Side-chain changes in a minibinder against a Dabb family protein

The target is a Dabb family protein from the Terrabacteria group, and its designed partner is a minibinder of 86 residues.

Target sequence: MIRHCAFFRFQPDITEEQIDQLLGGFVALQDQIGGILDITVGRNVSPGGLGRGFDHGIVMDLVNAAAVEAYLEHPLHLAHAETVVSKLEGGLAGALVFDFERTQVDRHD

Starting binder sequence: GKKTIVIDLDDESDDDREAYAEGFNILFKVKQEYEKNNKGKLSEDTEFILRDNGEEVGVVRFEKGKFDLKKVLEFMQLIRKKVLRI

The two are predicted to dock like this:
């Protein structure tokens, strides 16, 4: 199981309503792309001040590495990703991606 | 003879990768830079090869003064897949 994390630094003129719509676009992909087990999106509320301007993001659980590749290459993801990147401060420099393998021992049965 | 121009994603900065994510522009940017350096239009039949991690992952031919449009579209999709990994 792979946890895919993507955090974003949006341009200053992008409103919270616009950001919510962009994050919602990732949530919508769960119903259209196989292998997405869960997705959560939100705002950085860390009190430590170490966000480095990355104030919003997604956390997505995918079944395996092959599902991650299928997601990343999927036409619907590519179209949405292009839109998101066009709104980031510095383009791709405004995206921080961190994927890791989960040691999952608890199931929500 | 056949000329080869390589676009190597491993050698590009994040800012240059963003330009590549806009797709179509990279072929014309690389062709334009070649023509500037050689002080003339690219007239030779030429392969533009996309390379990632030492592997050839795509090719577009420039023949008879133009790109094969179908292959350009395929090339753009390969670049997007390699760059837009969010």
């Amino acid at each position: 199981m792979i946890r895919h994390c993507a955090f974003f630094r949006f341009q200053p003129d992008i409103t919270e309503e616009q950001i919510d719509q962009l994050l919602g676009g990732f949530v919508a992909l769960q119903d259209q792309i196989g292998g997405i087990l869960d997705i959560t999106v939100g705002r950085n509320v860390s009190p430590g001040g170490l966000g480095r301007g990355f104030d919003h993001g997604i956390v997505m659980d995918l079944v395996n590495a092959a599902a991650v590749e299928a997601y990343l290459e999927h036409p619907l993801h590519l179209a949405h990703a292009e839109t998101v990147v066009s709104k980031l401060e510095g383009g791709l420099a405004g995206a921080l991606v961190f994927d890791f393998e989960r040691t999952q021992v608890d199931r929500h049965d | 003879g056949k000329k080869t121009i390589v676009i190597d994603l491993d050698d590009e900065s994040d800012d240059d990768r963003e330009a590549y994510a806009e797709g179509f522009n990279i072929l014309f940017k690389v062709k334009q830079e070649y023509e500037k350096n050689n002080k003339g239009k690219l007239s030779e039949d030429t392969e533009f090869i996309l390379r990632d991690n030492g592997e050839e992952v795509g090719v577009v031919r420039f023949e008879k003064g133009k790109f094969d449009l179908k292959k350009v579209l395929e090339f753009m999709q390969l670049i997007r897949k390699k760059v837009l990994r969010i």

The site on the target centers on a largely helical stretch from Glu69 to Ala93, which includes a loop at Gly90 and Gly91. Strand residues such as His4, Phe8 and Val97 also contribute, as does Phe26 from another helix. All structures and binding outcomes described here are computed, not measured. Each round alters the baseline, meaning the best design so far, and is judged against it.

Round 1. The Arg85 to Met variant, set against the starting baseline, is a weaker binder of the target in the prediction. Position 85 lies in the binder's C-terminal loop, where the change replaces a positive charge with a flexible, nonpolar side chain. Neither design can be placed reliably on the target, so no contact explains the loss. Arg85 stays.

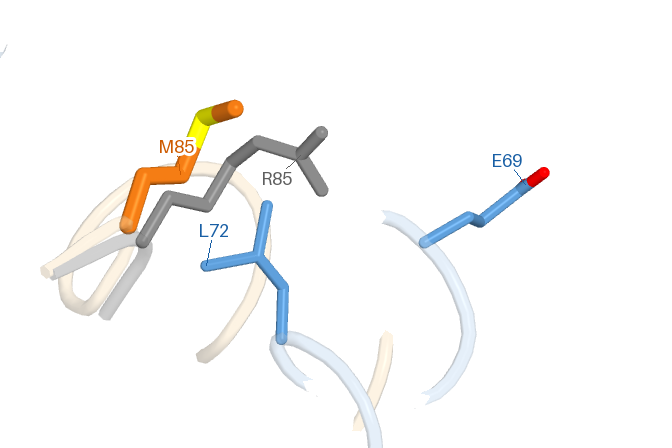
Arg85 to Met is shown with target Glu69 and Leu72, with the old side chain in gray, the new one in orange and target residues in blue. Throughout, dashed lines are the polar contacts of just the one model drawn; a bond that most other predictions lack is treated as absent in the text.

Round 2. In the Ile86 to Val variant, the predicted interaction with the target is preserved. The binder's last residue remains branched and hydrophobic but is a carbon smaller. Because the binding mode is uncertain both before and after, the tie says little about what this position needs, and Ile86 is retained.

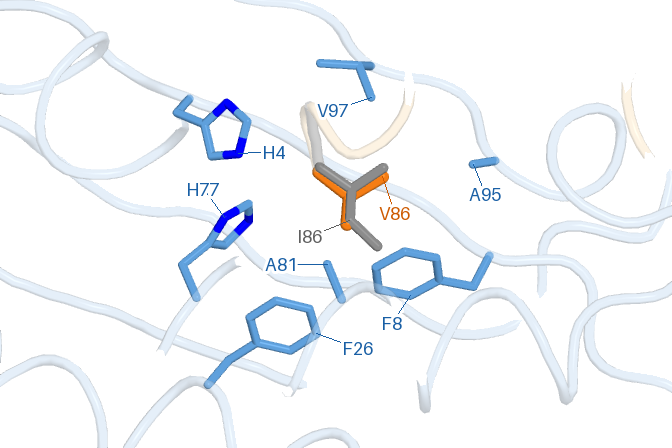
Ile86 to Val is shown among target residues including His4, Phe8, Phe26 and Val97.

Round 3. After Arg85 to His, the binder is expected to show a loss in affinity relative to the baseline. Histidine is shorter than arginine and mostly uncharged at neutral pH. Together with the methionine result, this may indicate a preference for a long, positive side chain, although there is still no dependable pose to confirm it. The starting design remains the baseline.

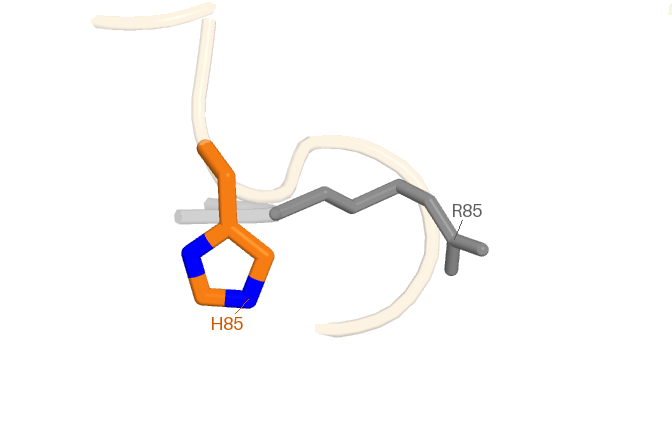
Arg85 to His is shown with the old binder laid onto the new pose and no target residue near enough to draw.

Round 4. For this binder, Phe24 to Tyr together with Thr46 to Val is predicted to help binding greatly. The complex now has a well-defined pose. Tyr24, in the binder's first helix, rests against target Leu92, while Val46, in the second strand, has no lasting contact with the target. Tyrosine adds a hydroxyl to an interface ring, and valine could stabilize its strand, but neither change is tested alone and neither can take the credit. Both enter the baseline.

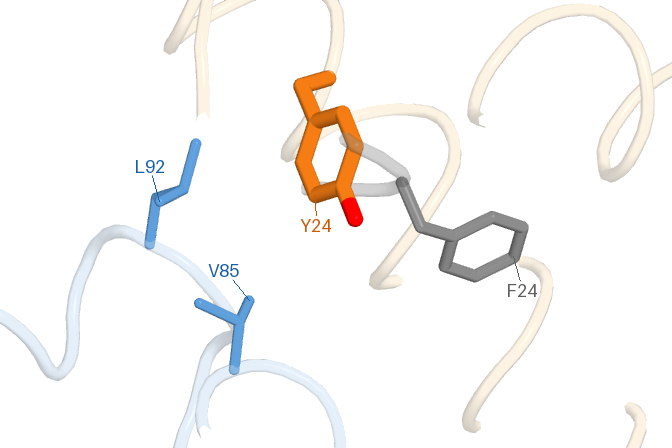
Phe24 to Tyr is shown with target Val85 and Leu92, the old binder laid onto the new pose.

Round 5. The computed effect of Phe67 to Val on binding is neutral. This binder loop position does not consistently engage the target with either side chain, which probably explains why the aromatic ring is dispensable. The change is not adopted.

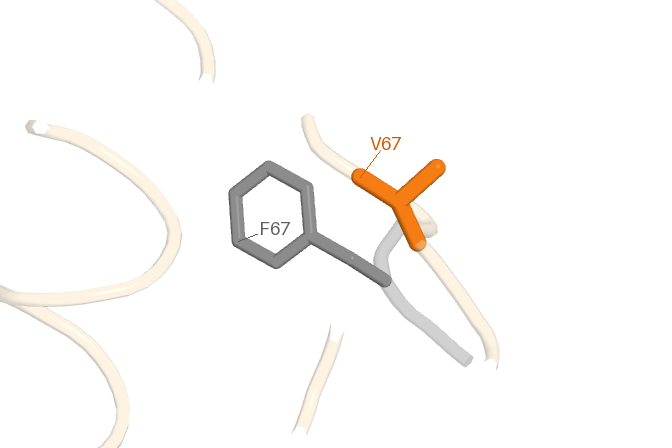
Phe67 to Val is shown with no target residue close enough to appear.

Round 6. The Ile86 to Glu variant, set against the baseline, is predicted to be a far weaker binder. In the baseline, Ile86 nestles among target Phe8, Phe26, Ala81, Val84 and Val97, and its backbone hydrogen-bonds to target His4 and Tyr71. With glutamate, the binder no longer has a reliable placement. The likely reason is the cost of taking a charged side chain out of water and into a hydrophobic pocket. Ile86 stays.

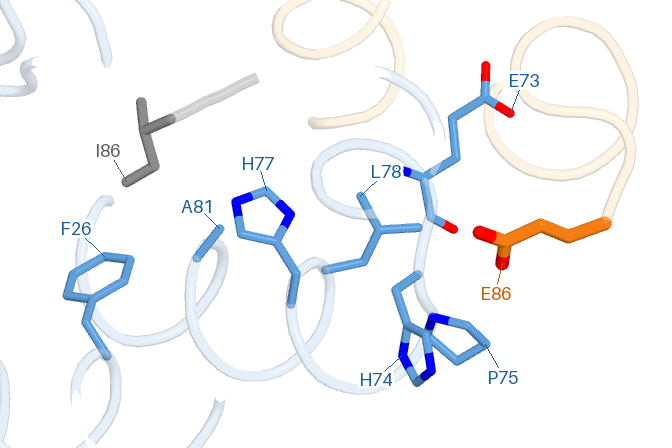
Ile86 to Glu is shown with the variant laid onto the earlier pose, near target residues including Phe26, His77, Leu78 and Ala81.

Round 7. In the Phe28 to Leu variant, the modelled interaction with the target is strengthened. Phe28, in the binder's first helix, lies against target Ser86, Gly90 and Gly91. Leucine keeps the contact with Ser86 and exchanges the glycines for Val85. An aliphatic side chain plausibly finds a better hydrophobic partner in valine than the ring does in a glycine loop. Leu28 is carried forward.

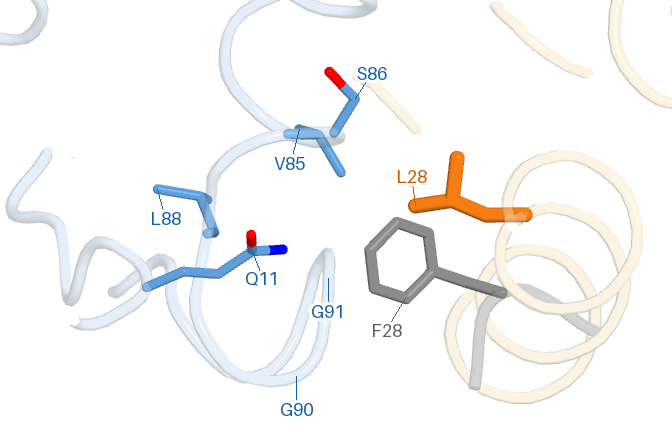
Phe28 to Leu is shown beside target residues including Val85, Ser86, Gly90 and Gly91.

Round 8. After Ile86 to Leu, the binder is expected to lose affinity relative to the baseline. Leucine keeps the backbone hydrogen bonds to target His4 and Tyr71 and most of the pocket contacts, but touches Val85 in place of Val97. The two side chains differ only in branching, so the result may reflect a poorer fit of shape in this particular baseline. Ile86 is retained.

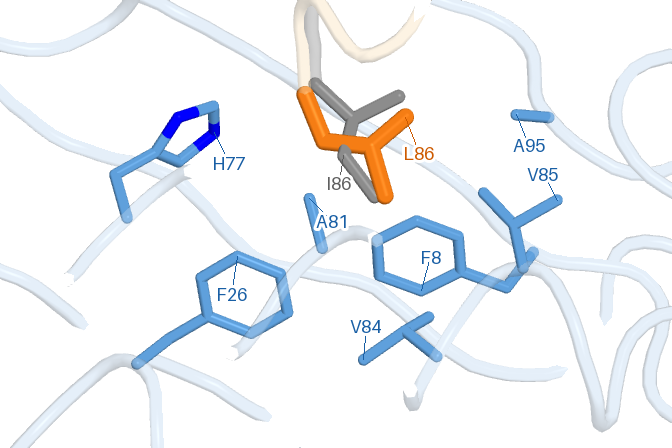
Ile86 to Leu is shown among target residues including Phe8, Phe26, Val84 and Val85.

Round 9. For this binder, Gly40 to Val is predicted to hinder binding severely. Gly40 sits in a binder loop and has no steady partner on the target, yet the variant loses its defined pose. Direct contacts do not explain this. Glycine can adopt backbone angles that valine tolerates poorly, so the change may disturb the binder's own fold. Gly40 stays.

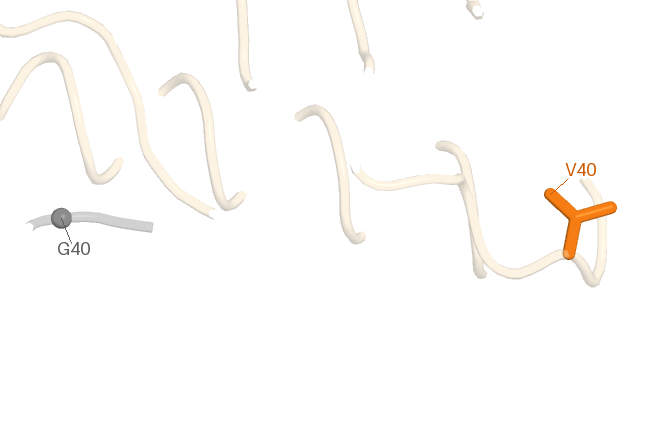
Gly40 to Val is shown with the variant laid onto the earlier pose and no target residue near enough to draw.

Round 10. The predicted effect of Asn25 to Arg combined with Ile86 to Leu is strongly negative. Asn25, in the binder's first helix, hydrogen-bonds to the backbone of target Gly90 and Leu92 and lies against Gly91 and Leu92. Arginine keeps none of this. Along the same helix, Tyr24 leaves target Leu92, Leu28 leaves Val85, and Gln32 loses its hydrogen bond to the Ser86 backbone. Leu86 still occupies the pocket, and new hydrogen bonds join its backbone to target His77, binder Tyr24 to target Glu82, and binder Arg80 to the target Leu78 backbone. The pattern suggests that bulky arginine displaces the helix, though the shares of the two changes cannot be cleanly separated. Neither is kept.

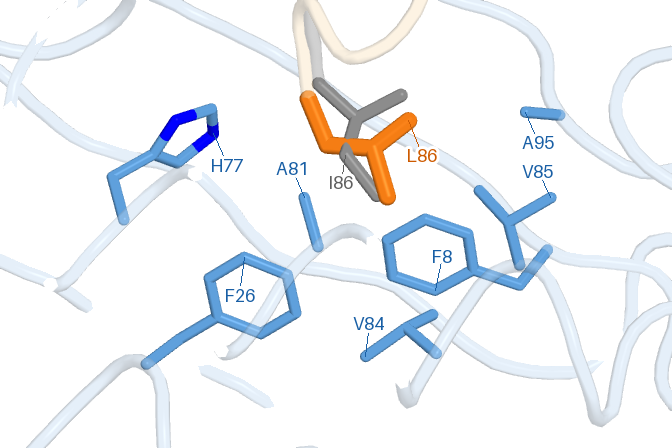
Ile86 to Leu is shown with target residues including Phe8, Phe26, His77 and Ala81.

Round 11. The Ala21 to Glu variant, set against the baseline, is computed to be a weaker binder. Both side chains reach target Leu92 from the binder's first helix, so no lost contact accounts for the result. A small nonpolar group presumably suits the leucine surface better than a carboxylate does. Ala21 remains.

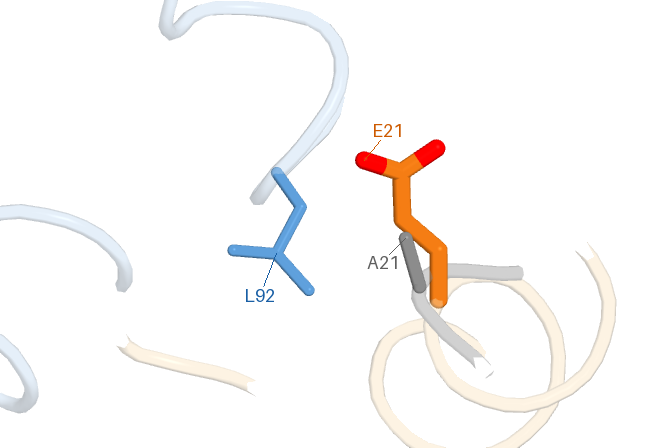
Ala21 to Glu is shown next to target Leu92.

Round 12. In the Asn25 to Asp variant, the predicted interaction with the target is strengthened. Aspartate stays against target Gly91 and Leu92, while the hydrogen bonds shift from the backbone of Gly90 and Leu92 to that of Leu92 and Ala93. These residues begin a helical turn, where exposed backbone NH groups would be natural partners for a short carboxylate. Elsewhere, binder Leu28 parts from target Ser86, and binder Asp11 comes near the similarly charged target Glu73, apparently at a tolerable cost. Asp25 joins the baseline.

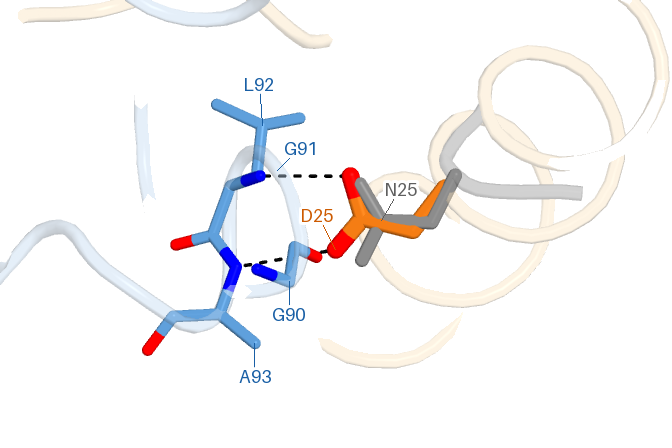
Asn25 to Asp is shown with target Gly90, Gly91, Leu92 and Ala93.

Round 13. After Ile86 to Leu, now in the presence of Asp25, the binder is expected to roughly match the baseline in affinity. Leucine again trades target Val97 for Val85, so that exchange alone cannot explain round 8. Here binder Arg80 also gains a hydrogen bond to the target Leu78 backbone, which may offset a less suitable shape. The baseline keeps Ile86.

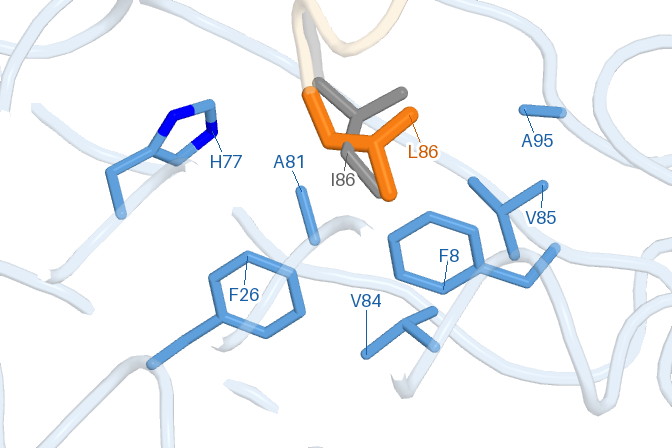
Ile86 to Leu is shown with target residues including Phe8, Phe26, Ala81 and Val85.

Round 14. For this binder, Leu28 to Phe is predicted to hinder binding greatly. The restored ring touches target Ser86 in place of Val85, and binder Gln32 loses its hydrogen bond to the Ser86 backbone. Binder Arg80 gains its bond to target Leu78, and binder Asp11 moves clear of target Glu73, but these shifts do not compensate. As in round 7, the side chain that reaches Val85 fares better, and Leu28 stays.

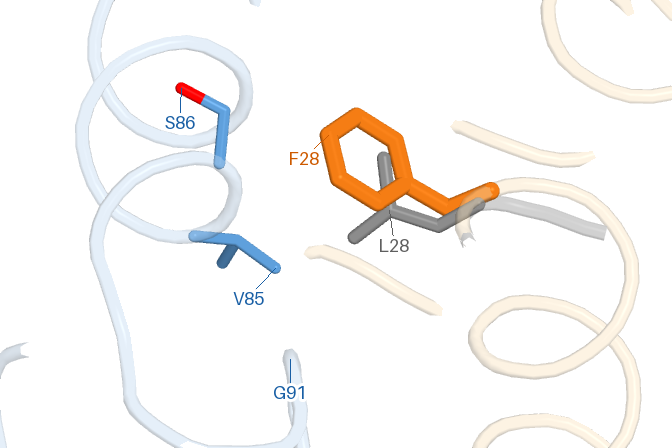
Leu28 to Phe is shown beside target Val85, Ser86 and Gly91.

Round 15. The modelled effect of Asp45 to Pro on binding is neutral. Neither residue makes a persistent target contact from this position in the binder's second strand. Proline often disrupts strands because it lacks a backbone NH, but it appears to be tolerated here. The change is not carried forward.

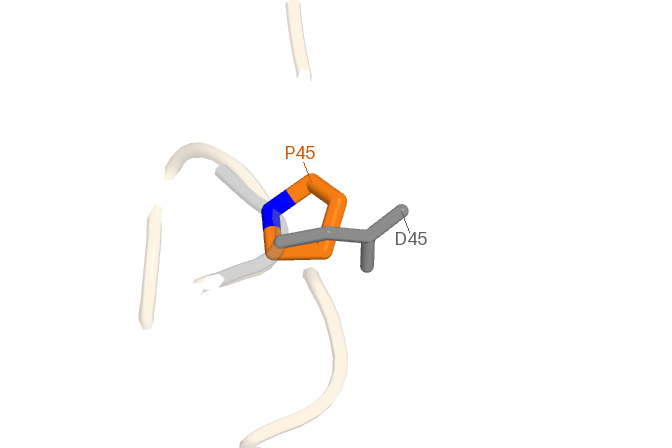
Asp45 to Pro is shown with no target residue close enough to appear.

Round 16. The Leu84 to Ala variant, set against the baseline, is predicted to be a much weaker binder. Leu84, in the binder's C-terminal loop, leans on target Glu82 and Val85, and with alanine the pose becomes uncertain. A methyl group probably cannot cover the same surface, and losing that support may also unsettle the nearby Ile86. Leu84 is retained.

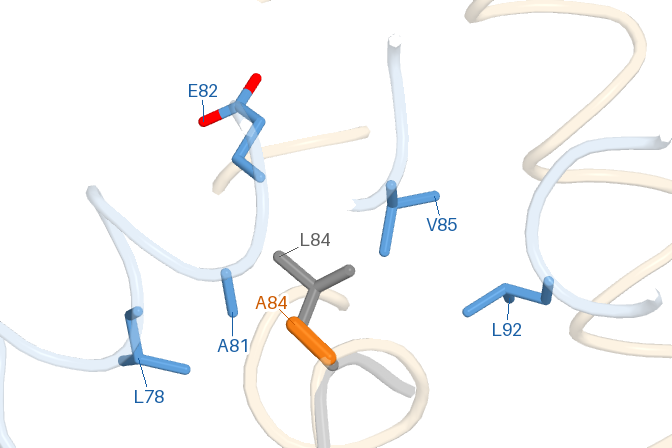
Leu84 to Ala is shown with target Leu78, Ala81, Glu82, Val85 and Leu92.

Round 17. In the Asp25 to Glu variant, the computed interaction with the target is greatly weakened. Glutamate loses the hydrogen bonds to the backbone of target Leu92 and Ala93 and only grazes Gly90, Gly91 and Leu92. Binder Tyr24, Leu28 and Lys81 also lose their packing against target Leu92, Val85 and Glu73, respectively. Since the charge is unchanged, the extra methylene is the likely cause, carrying the carboxylate past its partners. Asp25 stays.

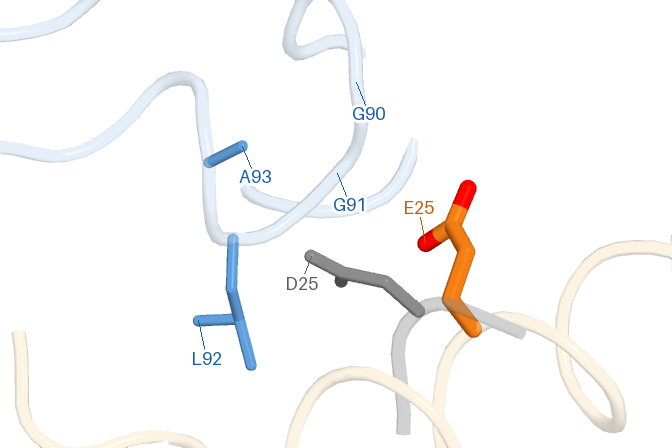
Asp25 to Glu is shown with target Gly90, Gly91, Leu92 and Ala93.

The best design overall is the one from round 12, which carries Phe24 to Tyr, Asn25 to Asp, Phe28 to Leu and Thr46 to Val. It is predicted to bind far better than the starting design, and its interface is modelled with confidence.

Final binder sequence: GKKTIVIDLDDESDDDREAYAEGYDILLKVKQEYEKNNKGKLSEDVEFILRDNGEEVGVVRFEKGKFDLKKVLEFMQLIRKKVLRI

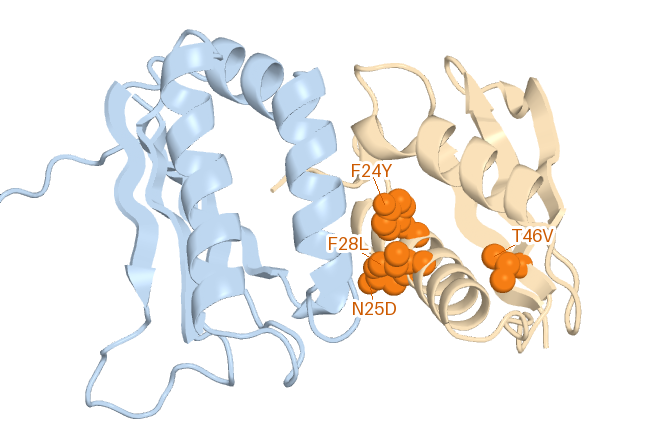
The final complex is shown with the target in pale blue, the binder in pale orange and the side chains that differ from the start as orange spheres.

The predictions favor a binder that holds this target in two regions. One is the hydrophobic pocket around target Phe8, Phe26 and Val97, which takes binder Ile86, with Leu84 covering the adjacent helix. Leucine at position 86 at best equals isoleucine, and valine is untested in a well-defined complex. Positive side chains flank this anchor: binder Arg80, Lys81 and Arg85 form salt bridges with target Glu82, Glu73 and Glu69, respectively, although only Arg85 is probed by substitution.

The other region runs from target Val85 to Ala93 and meets the binder's first helix. Here the predictions favor a short hydrogen-bond acceptor at position 25, preferably aspartate, along with leucine at 28 and alanine over glutamate at 21. Tyr24 also covers target Leu92, but its predicted benefit is known only in combination with Val46. The changes to avoid are a negative side chain in the pocket, a long side chain at 25, phenylalanine at 28, truncation of Leu84, and valine in place of the loop glycine at 40.